# Reshaping a nanobody against D-dopachrome tautomerase

The target is D-dopachrome tautomerase from Clupeocephala.

Target sequence: MVKGSSGPGLVLTVSAIGATDSAEKNKEHSAKIFNFLTSELQLHEDRIGIVFTALQPHQVGKKGTVMTFLM

Starting nanobody, numbered sequentially along the chain: QVQLVESGGGLVQAGGTLKLSCAASGSIDSISVMAWYRQAPGKQRELVASIFRGGATNYADSVKGRFTISKDNAENTLYLRMNSLKPEDTAVYYCKAFELSYDYYYSYWGQGTQVTVSS

All structures and outcomes here are computed predictions, and none comes from a laboratory measurement.

## CDR2 and the target's loops

Problem: How do the binder edits V33→I, A56→R, N58→H and Y106→P affect the starting design?

Solution: They are predicted to stabilize the complex, and this mutant becomes the working design. Where A56 only grazes target L10, R56 lies against G9 and L10 and hydrogen-bonds to the G9 backbone, though near the like charge of target R47. H58 keeps target L43 but loses a hydrogen bond to the L41 backbone. I33 still meets target L41, and position 106 makes no lasting contact. Elsewhere, binder L100 gains target L12, and binder Y105 gains target K32 and I33. The added packing may help, but no single edit can be credited.

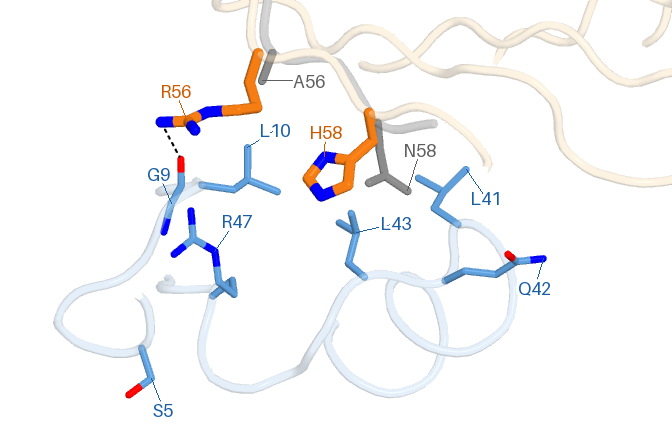
Binder edits N58→H and A56→R, with old side chains gray, new ones orange, and target residues including G9, L10, L43 and R47 blue. In every panel, a dashed line is a polar contact in that particular model; some don't hold up in repeat predictions, and the text doesn't count them.

Problem: What follows from R56→F in the binder?

Solution: The edit is expected to enhance affinity and joins the working design. F56 gives up the hydrogen bond but keeps target G9 and L10, adding L43 and R47. A neutral ring probably suits these leucines better, and it removes a positive charge beside the target's arginine.

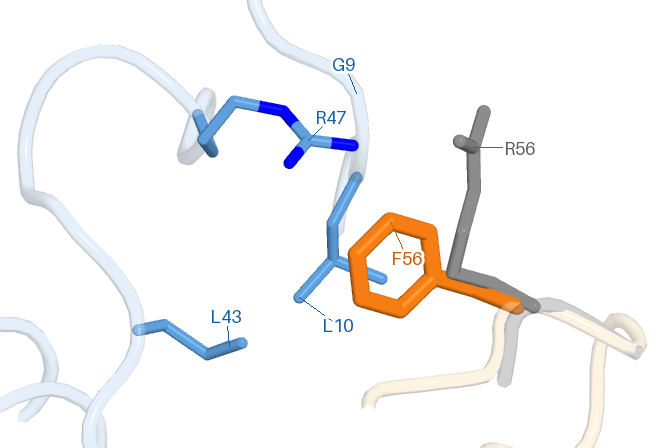
Binder edit R56→F beside target G9, L10, L43 and R47.

Problem: Does reverting binder position 58, H58→N, matter?

Solution: Predicted affinity is essentially unchanged, so H58 stays. Both residues touch target L43. Asparagine restores the hydrogen bond to the target's L41 backbone, while binder L47 loses target Q42, and these changes may offset each other.

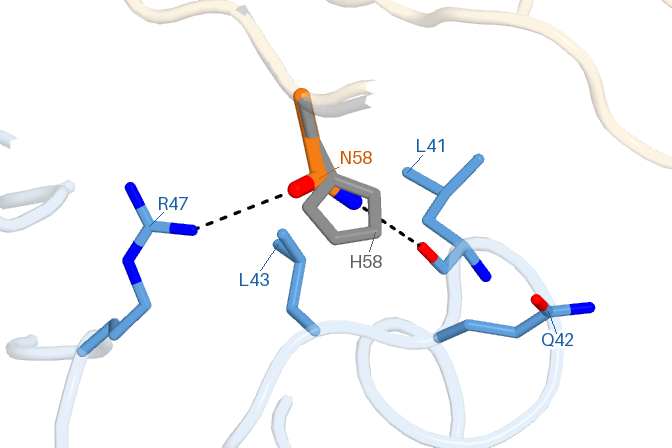
Binder edit H58→N near target L41, Q42 and L43.

## The leucine patch and the helical face

Problem: How does a binder with I33→D, F52→Y, F56→S and F98→W fare?

Solution: This mutant is predicted to destabilize the complex greatly and is discarded. In the working design, binder I33, F52 and F98 all meet target L41, while F56 covers target L10 and L43. The mutant cannot be placed reliably, so its contacts are unknown. Bringing charged and polar groups to a greasy surface is one plausible cost.

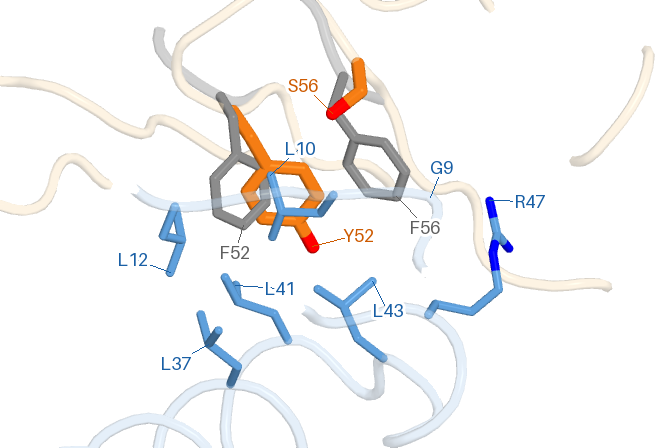
Binder edits F52→Y and F56→S, overlaid on the working design's pose near target L10, L12, L41 and L43.

Problem: What does K96→N do at the base of the binder's CDR3?

Solution: It is expected to reduce affinity sharply, so lysine stays. K96 forms a salt bridge with target E40, whereas the shorter, neutral asparagine holds no lasting contact. Binder Y37 also loses a hydrogen bond to E40, and binder F98 comes away from target E40 and L41. The charge pair appears to support its neighbors as well.

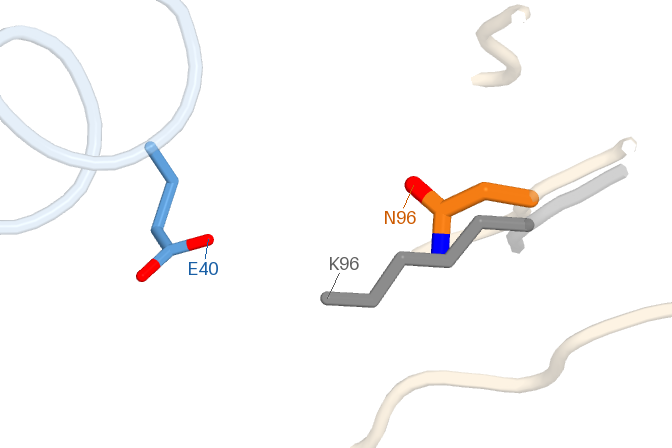
Binder edit K96→N opposite target E40.

Problem: What happens when the binder takes F52→L with Y102→E?

Solution: The pair is predicted to destabilize the complex severely and is not kept. F52 spans target L10, L12, L37, L41 and L43, but leucine reaches only L10. E102 retains target A19 and H29 and adds a backbone hydrogen bond to H29, while losing A16. Lost hydrophobic coverage is a likely cause, although the edits are not separated.

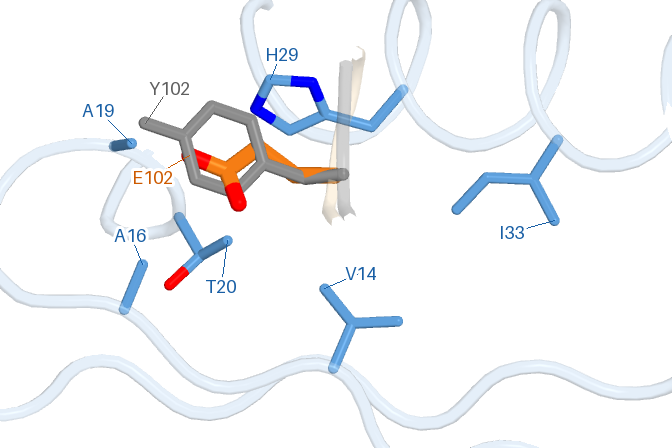
Binder edit Y102→E near target A16, A19 and H29.

Problem: How does the complex respond to binder edits F98→Q and Y105→L?

Solution: Together they are expected to reduce affinity greatly, and the working design stands. Both new side chains still touch target F36, but position 98 loses target E40 and L41, and position 105 loses target K32 and I33. Binder K96 also loses its salt bridge, and Y37 a hydrogen bond, to target E40. Binder Y102 gains a backbone hydrogen bond, apparently too little to repay the reduced contact along the helix.

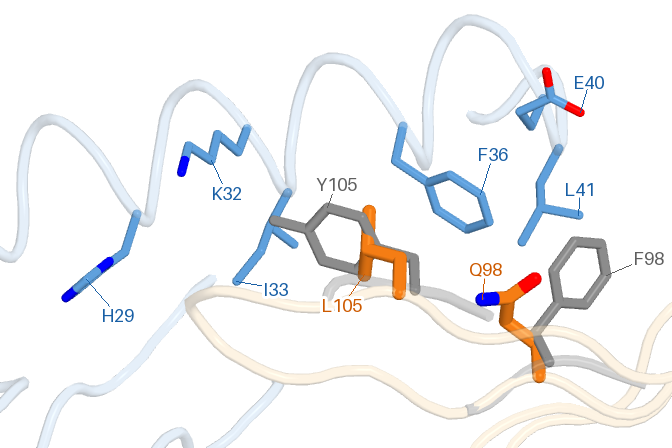
Binder edits F98→Q and Y105→L along target K32, I33, F36, E40 and L41.

Problem: What comes of combining I33→Y, F52→L, L100→R and Y102→G in the binder?

Solution: The combination is predicted to destabilize the complex strongly and is dropped. No trustworthy pose emerges. Beforehand, binder I33 and F52 share target L41, L100 meets target L12 and F36, and Y102 rests on target A16, A19 and H29. Removing rings while adding bulk and charge elsewhere plausibly spoils that fit.

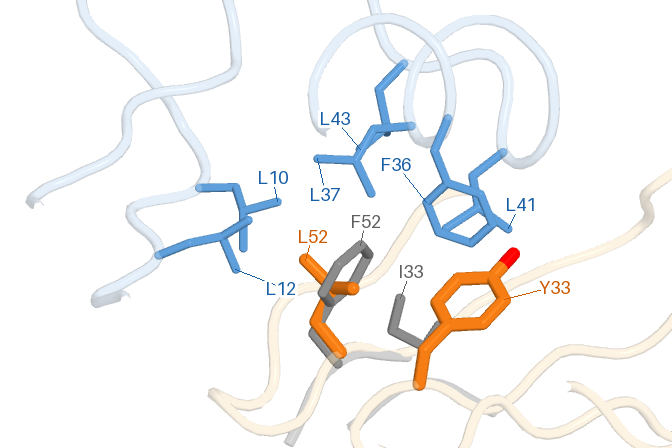
Binder edits F52→L and I33→Y, overlaid on the working design's pose near target L10, L12, F36 and L41.

## The aromatic contacts of CDR2 and CDR3

Problem: Y102→F removes only a hydroxyl from the binder. What is the effect?

Solution: The edit is expected to reduce affinity, so tyrosine remains. F102 keeps target A16, A19 and H29 and adds V14 and T20, while target K32 trades binder Y105 for D103. These contacts do not explain the loss, but they show that touching more residues need not improve a prediction.

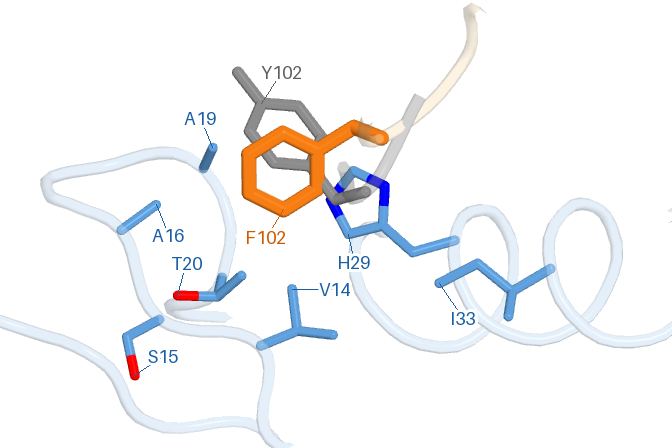
Binder edit Y102→F among target V14, A16, A19, T20 and H29.

Problem: Where do I33→V, F52→L, K96→R and Y102→R leave the binder?

Solution: They are predicted to destabilize the complex markedly, and none is retained. The mutant's placement is too uncertain to show whether R96 preserves the salt bridge to target E40. Valine at 33 already meets target L41 in the starting design, so suspicion falls more on the other edits. Every mutant carrying F52→L has fared badly, though that edit is always accompanied.

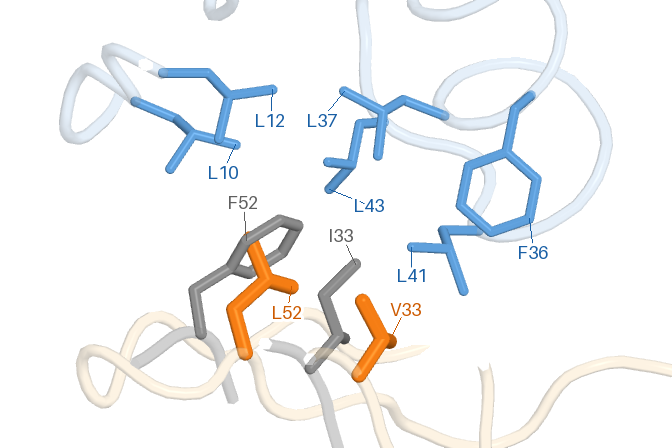
Binder edits F52→L and I33→V with target L10, L12, L37, L41 and L43.

Problem: What is the result of binder edits I33→V, F56→G, H58→N and Y105→N?

Solution: This set is expected to reduce affinity steeply and is set aside. It yields no dependable pose. H58→N alone is about neutral and V33 is a starting residue, which points tentatively to the lost rings: F56 on target L10 and L43, and Y105 on target K32, I33 and F36.

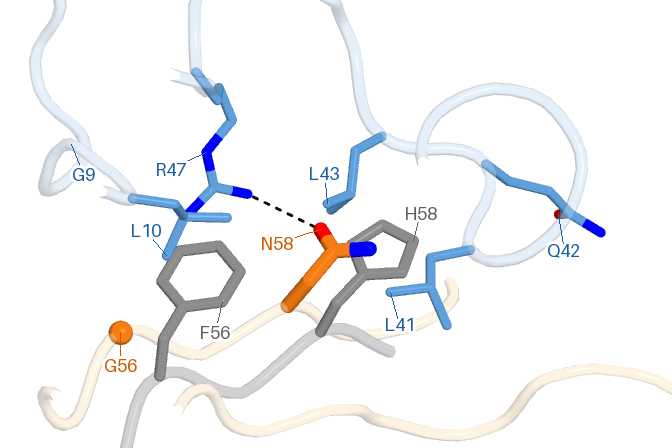
Binder edits H58→N and F56→G with target G9, L10, L41 and L43.

Problem: And what if the binder carries just F56→A and Y105→N?

Solution: These too are predicted to destabilize the complex greatly, leaving the working design as it is. A56 merely brushes target G9, abandoning L10, L43 and R47, and N105 has no persistent contact with the helix. Binder Y102 picks up target V14. At least one of the replaced rings seems important, but their shares cannot be told apart.

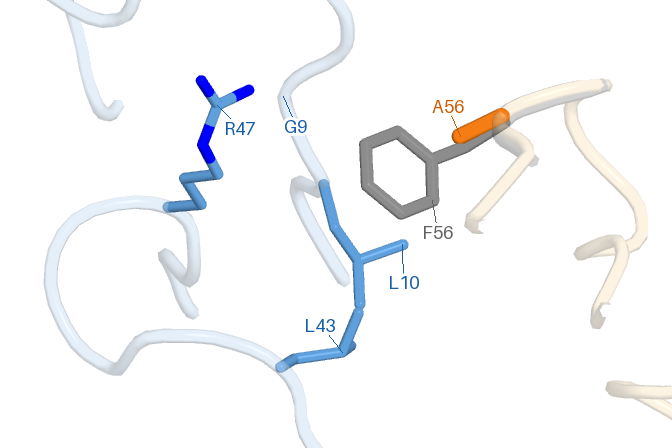
Binder edit F56→A beside target G9, L10, L43 and R47.

Problem: How do F52→H, F98→W, L100→R and S101→L play out in the binder?

Solution: The mutant is expected to reduce affinity by a wide margin and is rejected. Before the edits, F52 covers the target's leucines, F98 and L100 share target F36, and S101 skims target I33. The new contacts cannot be modelled with confidence. Polar histidine and charged arginine may be poor partners for this nonpolar surface.

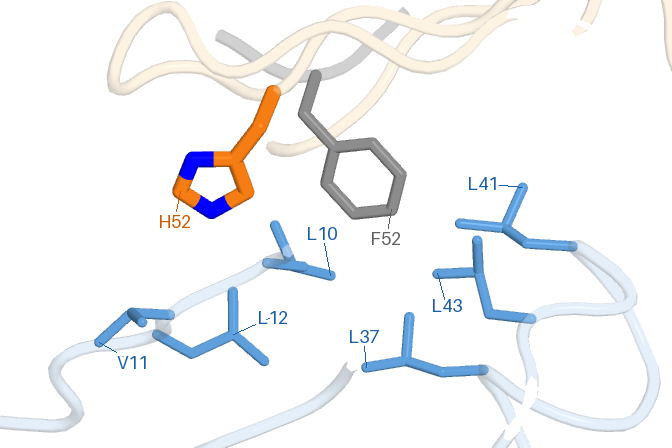
Binder edit F52→H with target L10, L12, L37, L41 and L43.

Problem: What does a larger ring, Y105→W, do for the binder?

Solution: It is predicted to destabilize the complex, and Y105 stays. Tryptophan touches target K32, I33 and F36 just as tyrosine does, and binder Y102 gains a backbone hydrogen bond to target H29. Nothing in these contacts accounts for the decline.

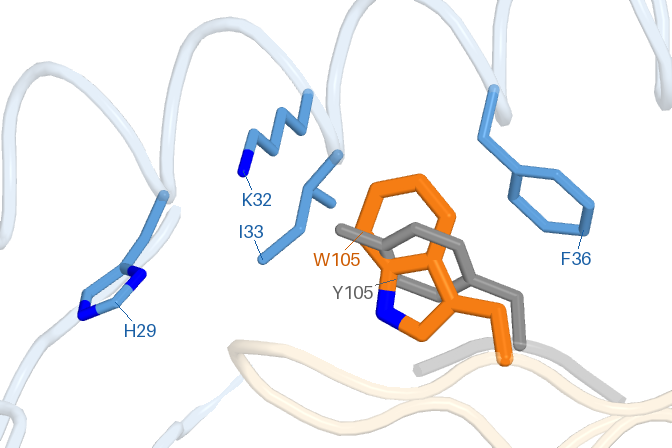
Binder edit Y105→W against target H29, K32, I33 and F36.

## In and around the binding loops

Problem: Do the binder edits S32→N and P106→Y change anything?

Solution: They are expected to enhance affinity, and both enter the working design. Neither position holds a steady contact before or after. Elsewhere, binder I33 gains target F36, and Y102 gains target V14 and a backbone hydrogen bond to H29. Meanwhile binder L100 loses target L12, and Y105 loses target K32 and I33. The effect is presumably indirect, perhaps through loop shape, and could come from either edit.

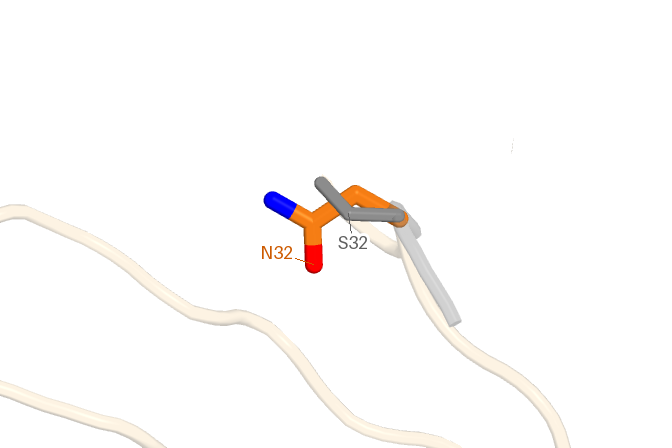
Binder edit S32→N, with no target residue near enough to draw.

Problem: What happens with F56→W and L100→F in the binder?

Solution: The pair is predicted to destabilize the complex heavily and is not adopted. W56 keeps target L10 and L43 but loses G9. F100 keeps target F36 and adds target I33, while binder Y102 loses its backbone hydrogen bond to target H29. The bulkier side chains may displace the loops, though neither is tested alone.

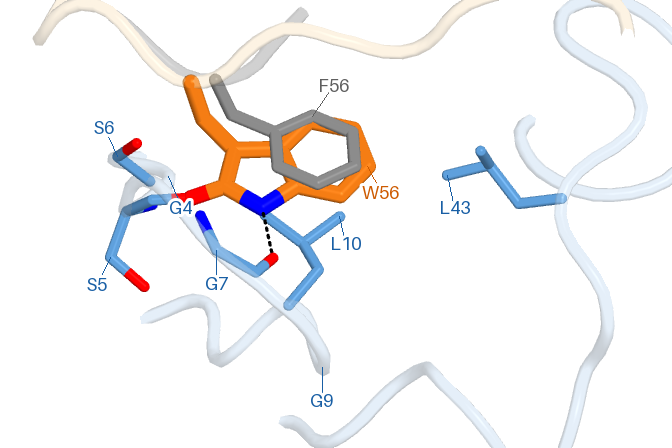
Binder edit F56→W near target G9, L10 and L43.

## The whole interface

The best design carries S32→N, V33→I, A56→F and N58→H, with position 106 back to tyrosine. Relative to the start, these edits are expected to enhance affinity greatly.

Final sequence: QVQLVESGGGLVQAGGTLKLSCAASGSIDSINIMAWYRQAPGKQRELVASIFRGGFTHYADSVKGRFTISKDNAENTLYLRMNSLKPEDTAVYYCKAFELSYDYYYSYWGQGTQVTVSS

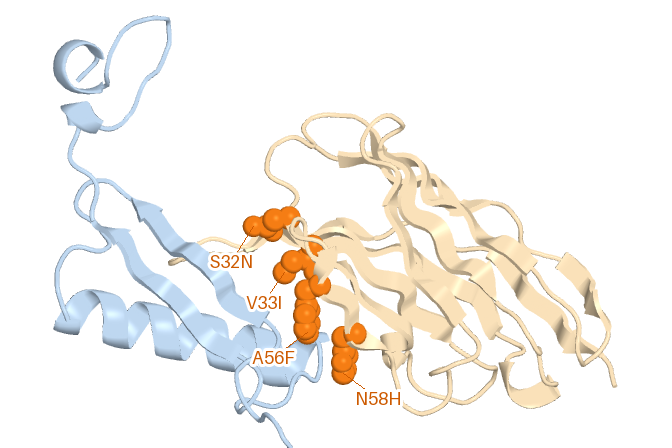
The final complex, with the target pale blue, the binder pale orange and side chains that differ from the start as orange spheres.

The predictions favor broad hydrophobic coverage with one charge pair. In CDR2, they favor phenylalanine at 52 across the target's leucine patch, and at 56 against target G9, L10 and L43. Binder position 58 accepts histidine or asparagine, while binder I33 and L47 add aliphatic contact with target L41. At target E40, they favor binder K96, backed by hydrogen bonds from Y37. In CDR3, they favor F98, L100 and Y105 around target F36, and tyrosine at 102 against target A16, A19 and H29.

They disfavor losing the salt bridge and, judging from combined edits, replacing the contact rings with small or polar side chains. Extra bulk is no sure remedy: every mutant that introduces tryptophan is expected to reduce affinity, although only Y105→W isolates that change.